# A minibinder on the helices and loops of a beta-lactamase

The target is a protein from Halobacteria annotated as a beta-lactamase. The site is a largely hydrophobic helical surface with flanking loops, faced by the strands of an 84-residue minibinder.

Target sequence: MTAYDRSPSTGYRLVDEFDGGVGWLAHPDETGRRASHALVGADDRLWLFDPLEAPGIDDELERRGEVAGVVVCSDYHARDAAAFARRYDVPVFVPSWLDRAVDRLSETDPEFEPVTDEIGASGFAVREASPFPGWHEAIAYRRSNGTLYVPDLLGTAPPYLADDERLAVYLLARLTPPTSAFTGIAPEQILLGHGTGILEDATVALADAFATARPGFLRALATNGRSQFRVLIDAL

Starting binder: MDLKISTFEEGKSKATTFKNDDFMVIVVFLKDKWYVFIINEKGIKANIGKGFKSEAKLKYDEEKDKYYLEIDGKKYYIDVIEEN

This is the structural model for those sequences.
């Protein structure tokens, strides 16, 4: 059993609709629940986070604004970034520590824009979030409207969750969560690379996810260990 | 290089994490068996599914300047991760 449907998408499901953007699931029934987002930046343009192709998605994006750039926030989220960047004639913005993502995208030769802090004029700032060696991820936060995007470290996809959690830290990161990367972040909404986001009480949900990470590790392993491990292995 | 060690327990189960800048090793006792996760830049190796009868012990080989796990008298070096 694989976490991801690698066949071409046949449609999409909209998720995470709010004033600052929208998300979509290109493969709504896959276990890993990969989510992509079109988020409004401080420049009033759309920034596409970790996008996956789906028939009809361009019509949805056109209704919401002008695309300013494509953002890749994880070494394992090259996804369809190059195709979107070419179609909209915009750069791929990549945090400077995501070497694997750059290597994956280089065969299609998109225009790259390295990011060390702020993503273009979007108002989103990136921070490295690594629970252990080999985990290369950026979280993105727009302080002015409280929007937090987390590609892999946190998720709501069923394999992430133990007990009655709303939001959970990835299984192996539960013992060493990089909470310092989230210092000073009090989100109004959390958007995720895996599963639907948190649009209500997001600051509480973030705190709860970290508070239950270590205490829930053994139960999560006993209940979901294969599923959560499969999500990571299939992404490699 | 500093090795950070932490242990936590719940009922009869426990997990010990050994972490530095190069790797993380998690040794877990769960449902009367021992499990191991070995994580470094090259990937993740785990024995989810079967488990061991004995606790993995993290040791340092001074001649090779490398950490290894000792399980039932066998050595498994941390810097080498193989898929199978």
């Amino acid at each position: 059993m694989t976490a991801y449907d690698r066949s071409p998408s046949t449609g999409y499901r909209l998720v995470d609709e709010f004033d600052g953007g929208v998300g979509w699931l290109a493969h709504p029934d896959e276990t890993g629940r990969r989510a992509s987002h079109a988020l409004v930046g401080a420049d009033d343009r759309l920034w596409l986070f970790d996008p996956l192709e789906a028939p009809g998605i361009d019509d949805e994006l056109e209704r919401r604004g002008e695309v300013a750039g494509v953002v890749v926030c994880s070494d394992y989220h090259a996804r369809d970034a190059a195709a979107f960047a070419r179609r909209y004639d915009v750069p791929v913005f990549v945090p400077s520590w995501l070497d694997r993502a750059v290597d994956r995208l280089s065969e299609t030769d998109p225009e790259f824009e390295p990011v060390t802090d702020e993503i273009g004029a979007s108002g989103f700032a990136v921070r490295e979030a690594s629970p252990f060696p080999g985990w290369h991820e950026a979280i993105a936060y727009r302080r002015s409207n409280g929007t937090l995007y987390v590609p892999d470290l946190l998720g709501t996809a069923p394999p992430y969750l133990a007990d009655d959690e709303r939001l959970a830290v990835y299984l192996l990161a539960r013992l060493t969560p990089p909470t310092s990367a989230f210092t000073g972040i009090a989100p109004e909404q959390i958007l995720l690379g895996h599963g639907t986001g948190i649009l209500e009480d997001a600051t509480v949900a973030l705190a709860d996810a970290f508070a239950t990470a270590r205490p829930g590790f053994l139960r999560a392993l006993a209940t979901n260990g294969r599923s959560q491990f499969r999500v990571l292995i299939d992404a490699l | 290089m500093d090795l950070k060690i932490s242990t936590f327990e719940e009922g009869k189960s426990k997990a010990t994490t050994f972490k530095n800048d190069d790797f993380m090793v998690i040794v877990v006792f769960l449902k009367d068996k021992w499990y191991v996760f070995i994580i470094n830049e090259k990937g993740i190796k785990a024995n989810i599914g079967k488990g061991f009868k004995s606790e993995a012990k993290l040791k340092y080989d001074e001649e090779k300047d490398k950490y290894y796990l000792e399980i039932d008298g066998k050595k498994y070096y941390i810097d080498v991760i193989e898929e199978n």

Below, residues numbered above 100 are the target's, and the rest are the binder's. All structures and binding effects are computed, not measured, and may be mistaken. Each design modifies the incumbent, the best binder so far.

## The Arg214 helix and the strands facing it

The first design combines p.Phe8Gln and p.Glu63Lys. Phe8 packs against Arg214, Pro215 and Leu218, while Glu63 has no steady contact. According to the structural model, the pair increases binding, and both changes carry forward. Gln8 hydrogen-bonds to the Arg214 backbone, Ser6 gains a bond to that arginine, and Lys19 loses one to Pro131. Lys63 stays uninvolved, so polar anchoring near Arg214 is the likelier explanation.

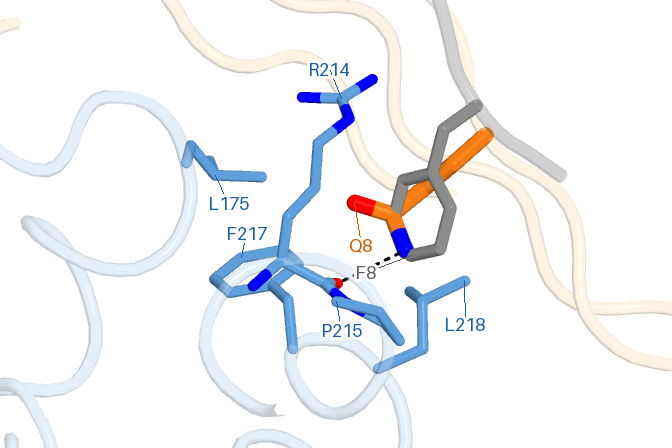
The p.Phe8Gln change near Arg214 and Leu218, with the old side chain gray, the new one orange and target residues blue. Throughout, dashed lines are the polar contacts of just the one model drawn; some don't hold up in repeat predictions, and the text doesn't count them.

Next come p.Lys14Ile and p.Phe37Tyr. Lys14 grazes Leu218, and Phe37 rests on Leu172 and Leu221. The binder likely ranks far below the incumbent. No reliable pose emerges. A hydroxyl buried among leucines could be costly, but either change may be responsible.

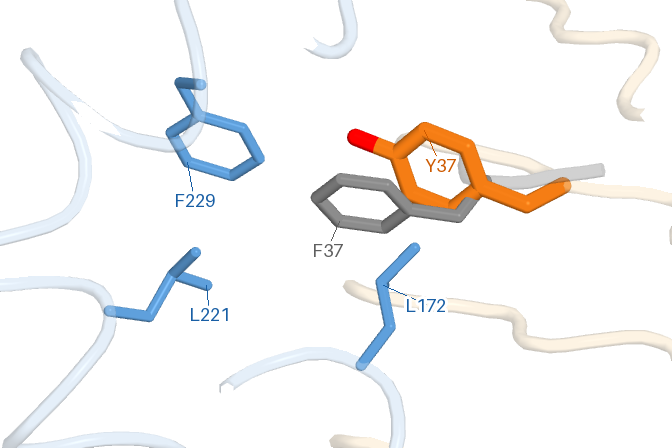
The p.Phe37Tyr change beside Leu172, Leu221 and Phe229.

Another design pairs p.Lys14Glu with p.Phe23Val, whose original side chains only brush Leu218 and Pro133, respectively. It is predicted to be a much weaker hit. Its placement is uncertain, and such marginal contacts do not explain the loss.

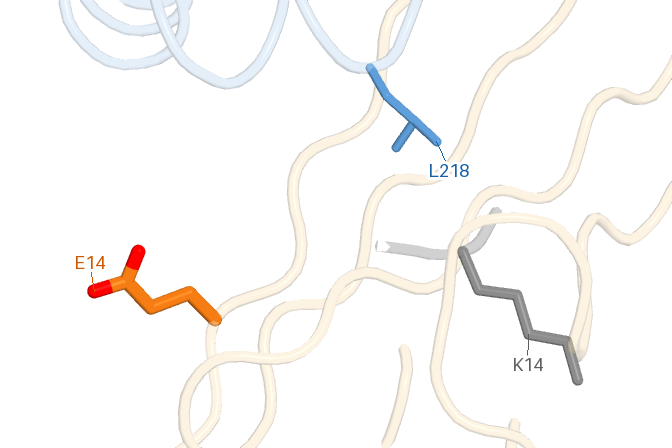
The p.Lys14Glu change near Leu218, overlaid on the earlier pose.

## The Arg226 region and neighboring patches

Now take p.Lys31Trp and p.Ile39Met. Lys31 scarcely reaches Ala222, and Ile39 packs against Phe132. In the model these changes strengthen binding, so this design becomes the incumbent. Trp31 lies against Ala222 and Arg226, and Met39 keeps the Phe132 contact. Gln8 also gains Leu218, and Lys19 recovers its bond to the Pro131 backbone. The broad indole and the flexible methionine may both improve packing.

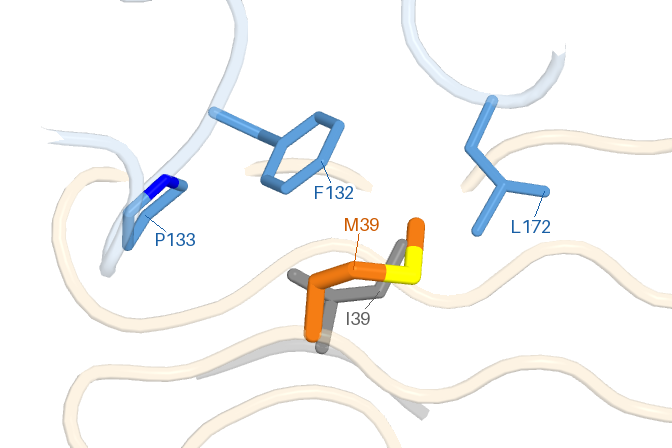
The p.Ile39Met change beside Phe132, Pro133 and Leu172.

The changes p.Ala15Tyr and p.Lys45Trp enlarge a residue resting on Phe217 and one skimming Leu236. The expected rank is far below the incumbent's. Tyr15 reaches Leu175, Phe217 and Leu218, while Trp45 finds no steady partner. Gln8 loses its Arg214 bond and Leu218 contact, suggesting that the tyrosine crowds it out.

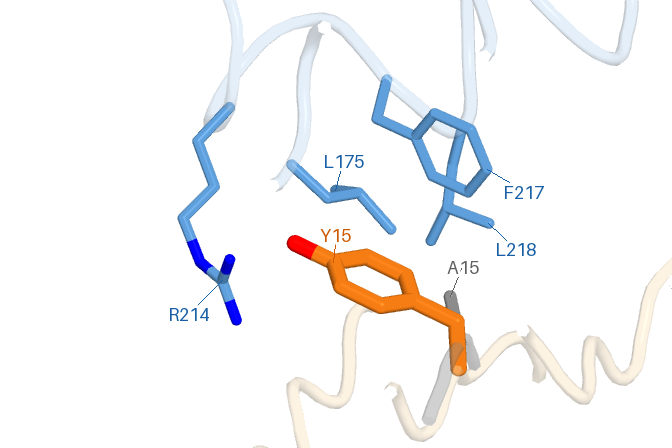
The p.Ala15Tyr change among Leu175, Arg214, Phe217 and Leu218.

Consider p.Ala46Met with p.Ile48Val. Ala46 forms a backbone-to-backbone hydrogen bond with Leu236. Ile48 packs on Arg226 and Phe229, and its backbone bonds to Arg226. The prediction is a weaker hit. Met46 touches Phe229 but loses the backbone bond, and Val48 loses steady contact, so this edge of the binder probably loosens.

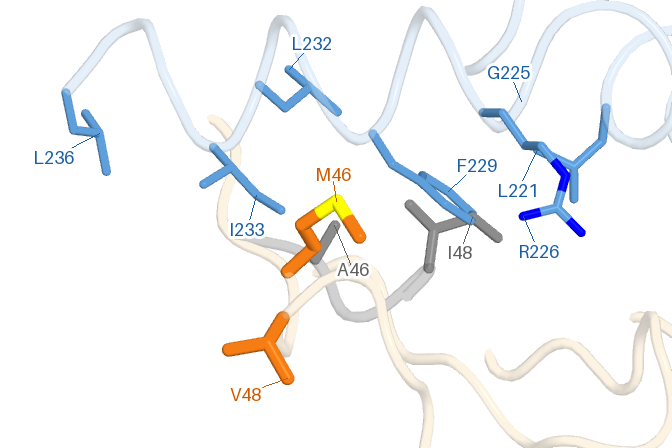
The p.Ala46Met and p.Ile48Val changes near Arg226, Phe229 and Leu236.

The pair p.Trp31Tyr and p.Gly49Tyr alters the indole on Ala222 and Arg226 and a glycine whose backbone bonds to Arg226. Modelled binding decreases. Tyr31 only grazes Ala222, and Tyr49 has no lasting contact. Losing two holds on Arg226 plausibly explains the drop.

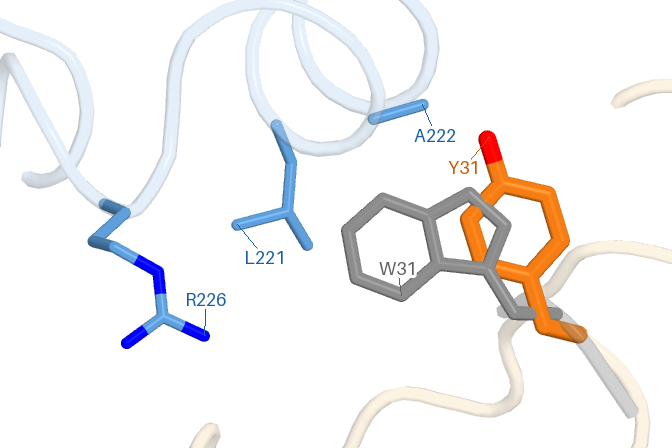
The p.Trp31Tyr change beside Leu221, Ala222 and Arg226.

## The central sheet and the Phe132 loop

With p.Met24Ala and p.Leu30Asp, both changes fall in the third strand. Met24 contacts Phe132 and Thr176, while Leu30 contacts Leu221 and Ala222. This binder likely falls far below the incumbent. The model cannot place it confidently. Alanine may leave a cavity, and aspartate would put charge against a nonpolar surface.

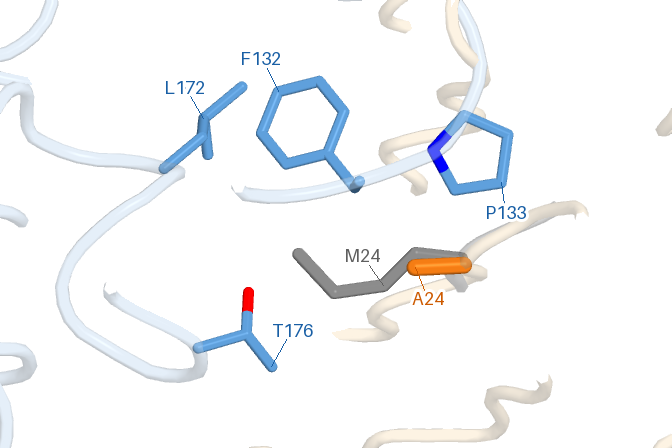
The p.Met24Ala change near Phe132 and Thr176, overlaid on the earlier pose.

In the design with p.Thr17Ser and p.Asp22Asn, the original residues lightly touch Leu175 and Pro133, respectively. It is predicted to be a comparable hit, and the incumbent stays. Both replacements keep those faint contacts, as one might expect of conservative changes at peripheral positions.

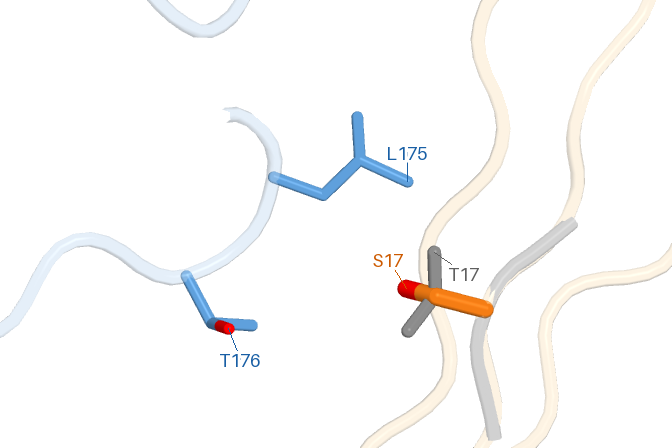
The p.Thr17Ser change near Leu175 and Thr176.

Next are p.Gln8Leu and p.Trp31Met. Gln8 bonds to the Arg214 backbone and packs on Phe217 and Leu218, while Trp31 covers Ala222 and Arg226. The model indicates a large decrease in binding. There is no dependable pose. Leucine's side chain cannot hydrogen-bond and methionine lacks a flat ring, so two anchors may go at once.

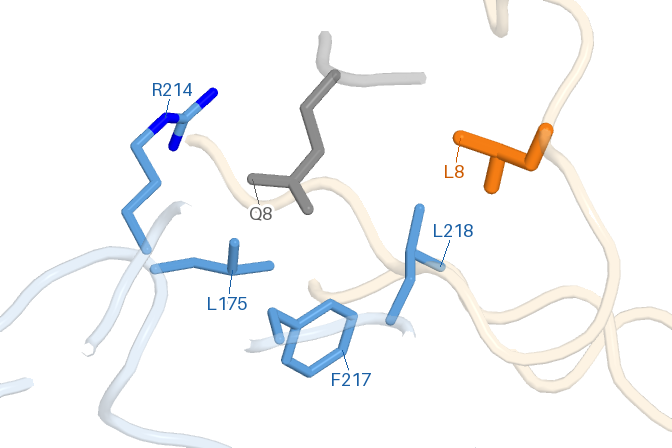
The p.Gln8Leu change near Arg214, Phe217 and Leu218, overlaid on the earlier pose.

The changes p.Asn20Tyr and p.Leu30Asn replace a residue skimming Pro133 and the leucine on Leu221 and Ala222. The binder is expected to rank far lower than the incumbent. Its pose is unresolved. Both polar replacements of Leu30 accompany large losses, suggesting a need for hydrophobicity, although neither is tested alone.

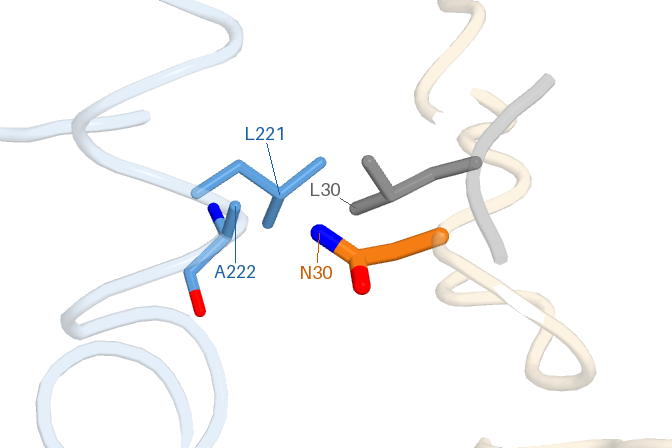
The p.Leu30Asn change beside Leu221 and Ala222.

Then p.Met39Ile restores the starting residue against Phe132, alongside p.Lys59Tyr at a position without steady contact. A weaker hit is predicted. Ile39 still touches Phe132, and Tyr59 stays off the target. The Gln8–Leu218 contact and the Lys19–Pro131 bond, which arrived with Met39, disappear. Unbranched methionine may therefore seat the sheet better, though an effect of Tyr59 remains possible.

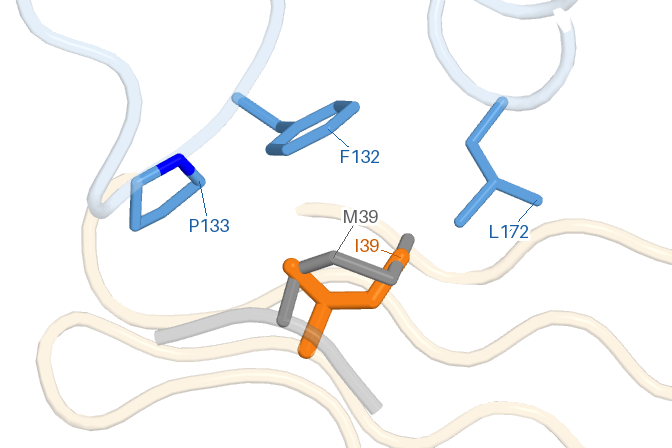
The p.Met39Ile change beside Phe132, Pro133 and Leu172.

## The binder's loops and nearby strands

Consider p.Glu41Met and p.Ile48Phe. Glu41 hydrogen-bonds to His136 and the Gly134 backbone, while Ile48 engages Arg226 and Phe229. Computed binding drops sharply. Met41 makes no steady contact. Phe48 spreads over Leu221, Gly225, Arg226 and Phe229 but loses the backbone bond to Arg226. Extra packing apparently cannot replace these hydrogen bonds.

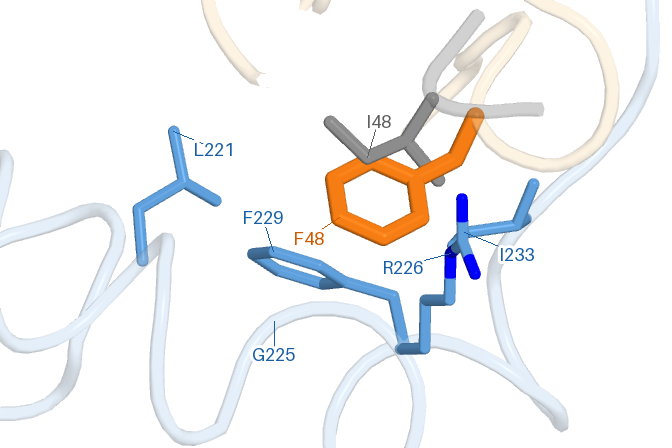
The p.Ile48Phe change near Leu221, Gly225, Arg226 and Phe229.

Another design joins p.Trp31Asp, at the Ala222 and Arg226 contact, to p.Tyr76Phe, which has no steady target partner. It likely ranks below the incumbent. Neither new residue holds on to the target. Although aspartate could in principle pair with arginine, this position seems to favor tryptophan's broad surface.

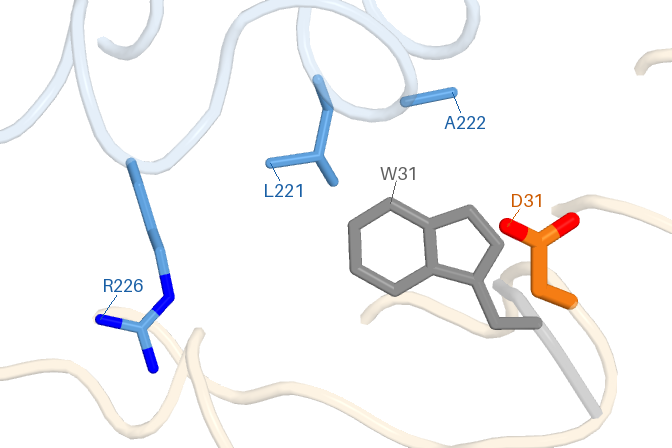
The p.Trp31Asp change beside Leu221, Ala222 and Arg226.

The pair p.Lys14Asn and p.Thr17Val alters light contacts with Leu218 and Leu175, respectively. The model predicts a much weaker hit. No trustworthy pose results, and the contacts offer no explanation. Every Lys14 replacement accompanies a large loss, perhaps reflecting a role in the binder's own fold, but each has a companion change.

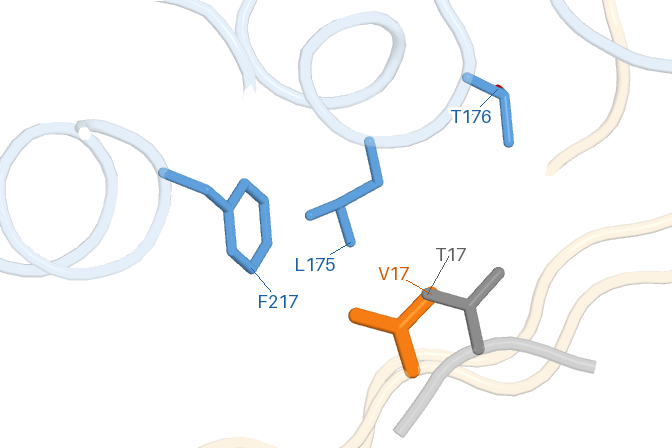
The p.Thr17Val change near Leu175, Thr176 and Phe217, overlaid on the earlier pose.

With p.Phe23Tyr and p.Met39Tyr, tyrosines replace a residue brushing Pro133 and one packed on Phe132. Predicted binding decreases greatly. The binder has no convincing placement. A rigid ring may not fit at position 39, though the other Phe23 replacement also accompanies a large loss.

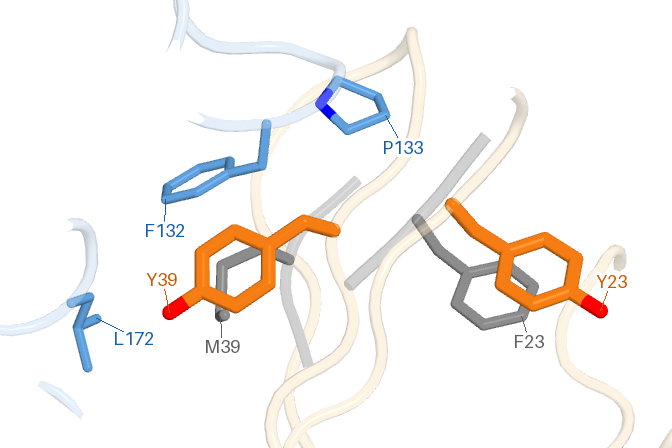
The p.Met39Tyr and p.Phe23Tyr changes near Phe132, Pro133 and Leu172.

## What this target wants

The best design overall carries p.Phe8Gln, p.Lys31Trp, p.Ile39Met and p.Glu63Lys. It is predicted to bind far better than the starting design, with a confidently modelled interface.

Final binder: MDLKISTQEEGKSKATTFKNDDFMVIVVFLWDKWYVFIMNEKGIKANIGKGFKSEAKLKYDEKKDKYYLEIDGKKYYIDVIEEN

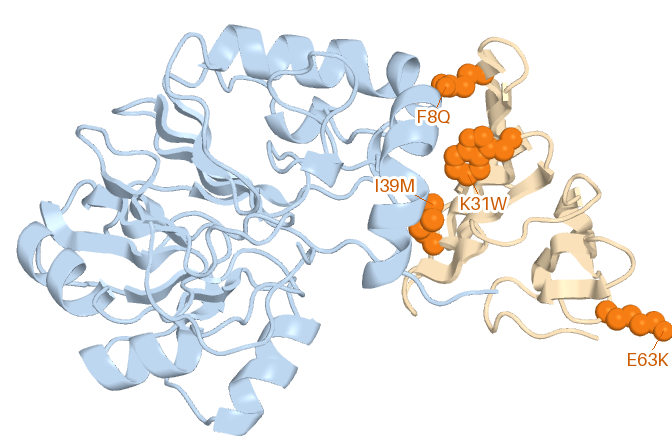
The final complex, with the target pale blue, the binder pale orange and changed side chains as orange spheres.

The predictions favor a hydrophobic center. Met24 and Met39 meet Phe132, small Ala15 and Ile26 meet Phe217, and Val28, Leu30 and Phe37 cover Leu221. At the rim, they favor tryptophan at position 31 against Arg226 and isoleucine at 48 against Phe229.

They also favor polar anchors around that center: Ser6 and Gln8 at Arg214, Glu10 in a salt bridge with Arg219, Lys19 at Pro131, and Glu41 at Gly134 and His136. The backbone of Ala46 holds Leu236, while those of Ile48 and Gly49 hold Arg226.

Because all changes come in pairs, individual preferences remain inferences. The predictions argue against polar residues at 30, tyrosine at 15, 37 or 39, and replacing Lys14 or Phe23. Above all, they discourage added bulk that costs an existing hydrogen bond.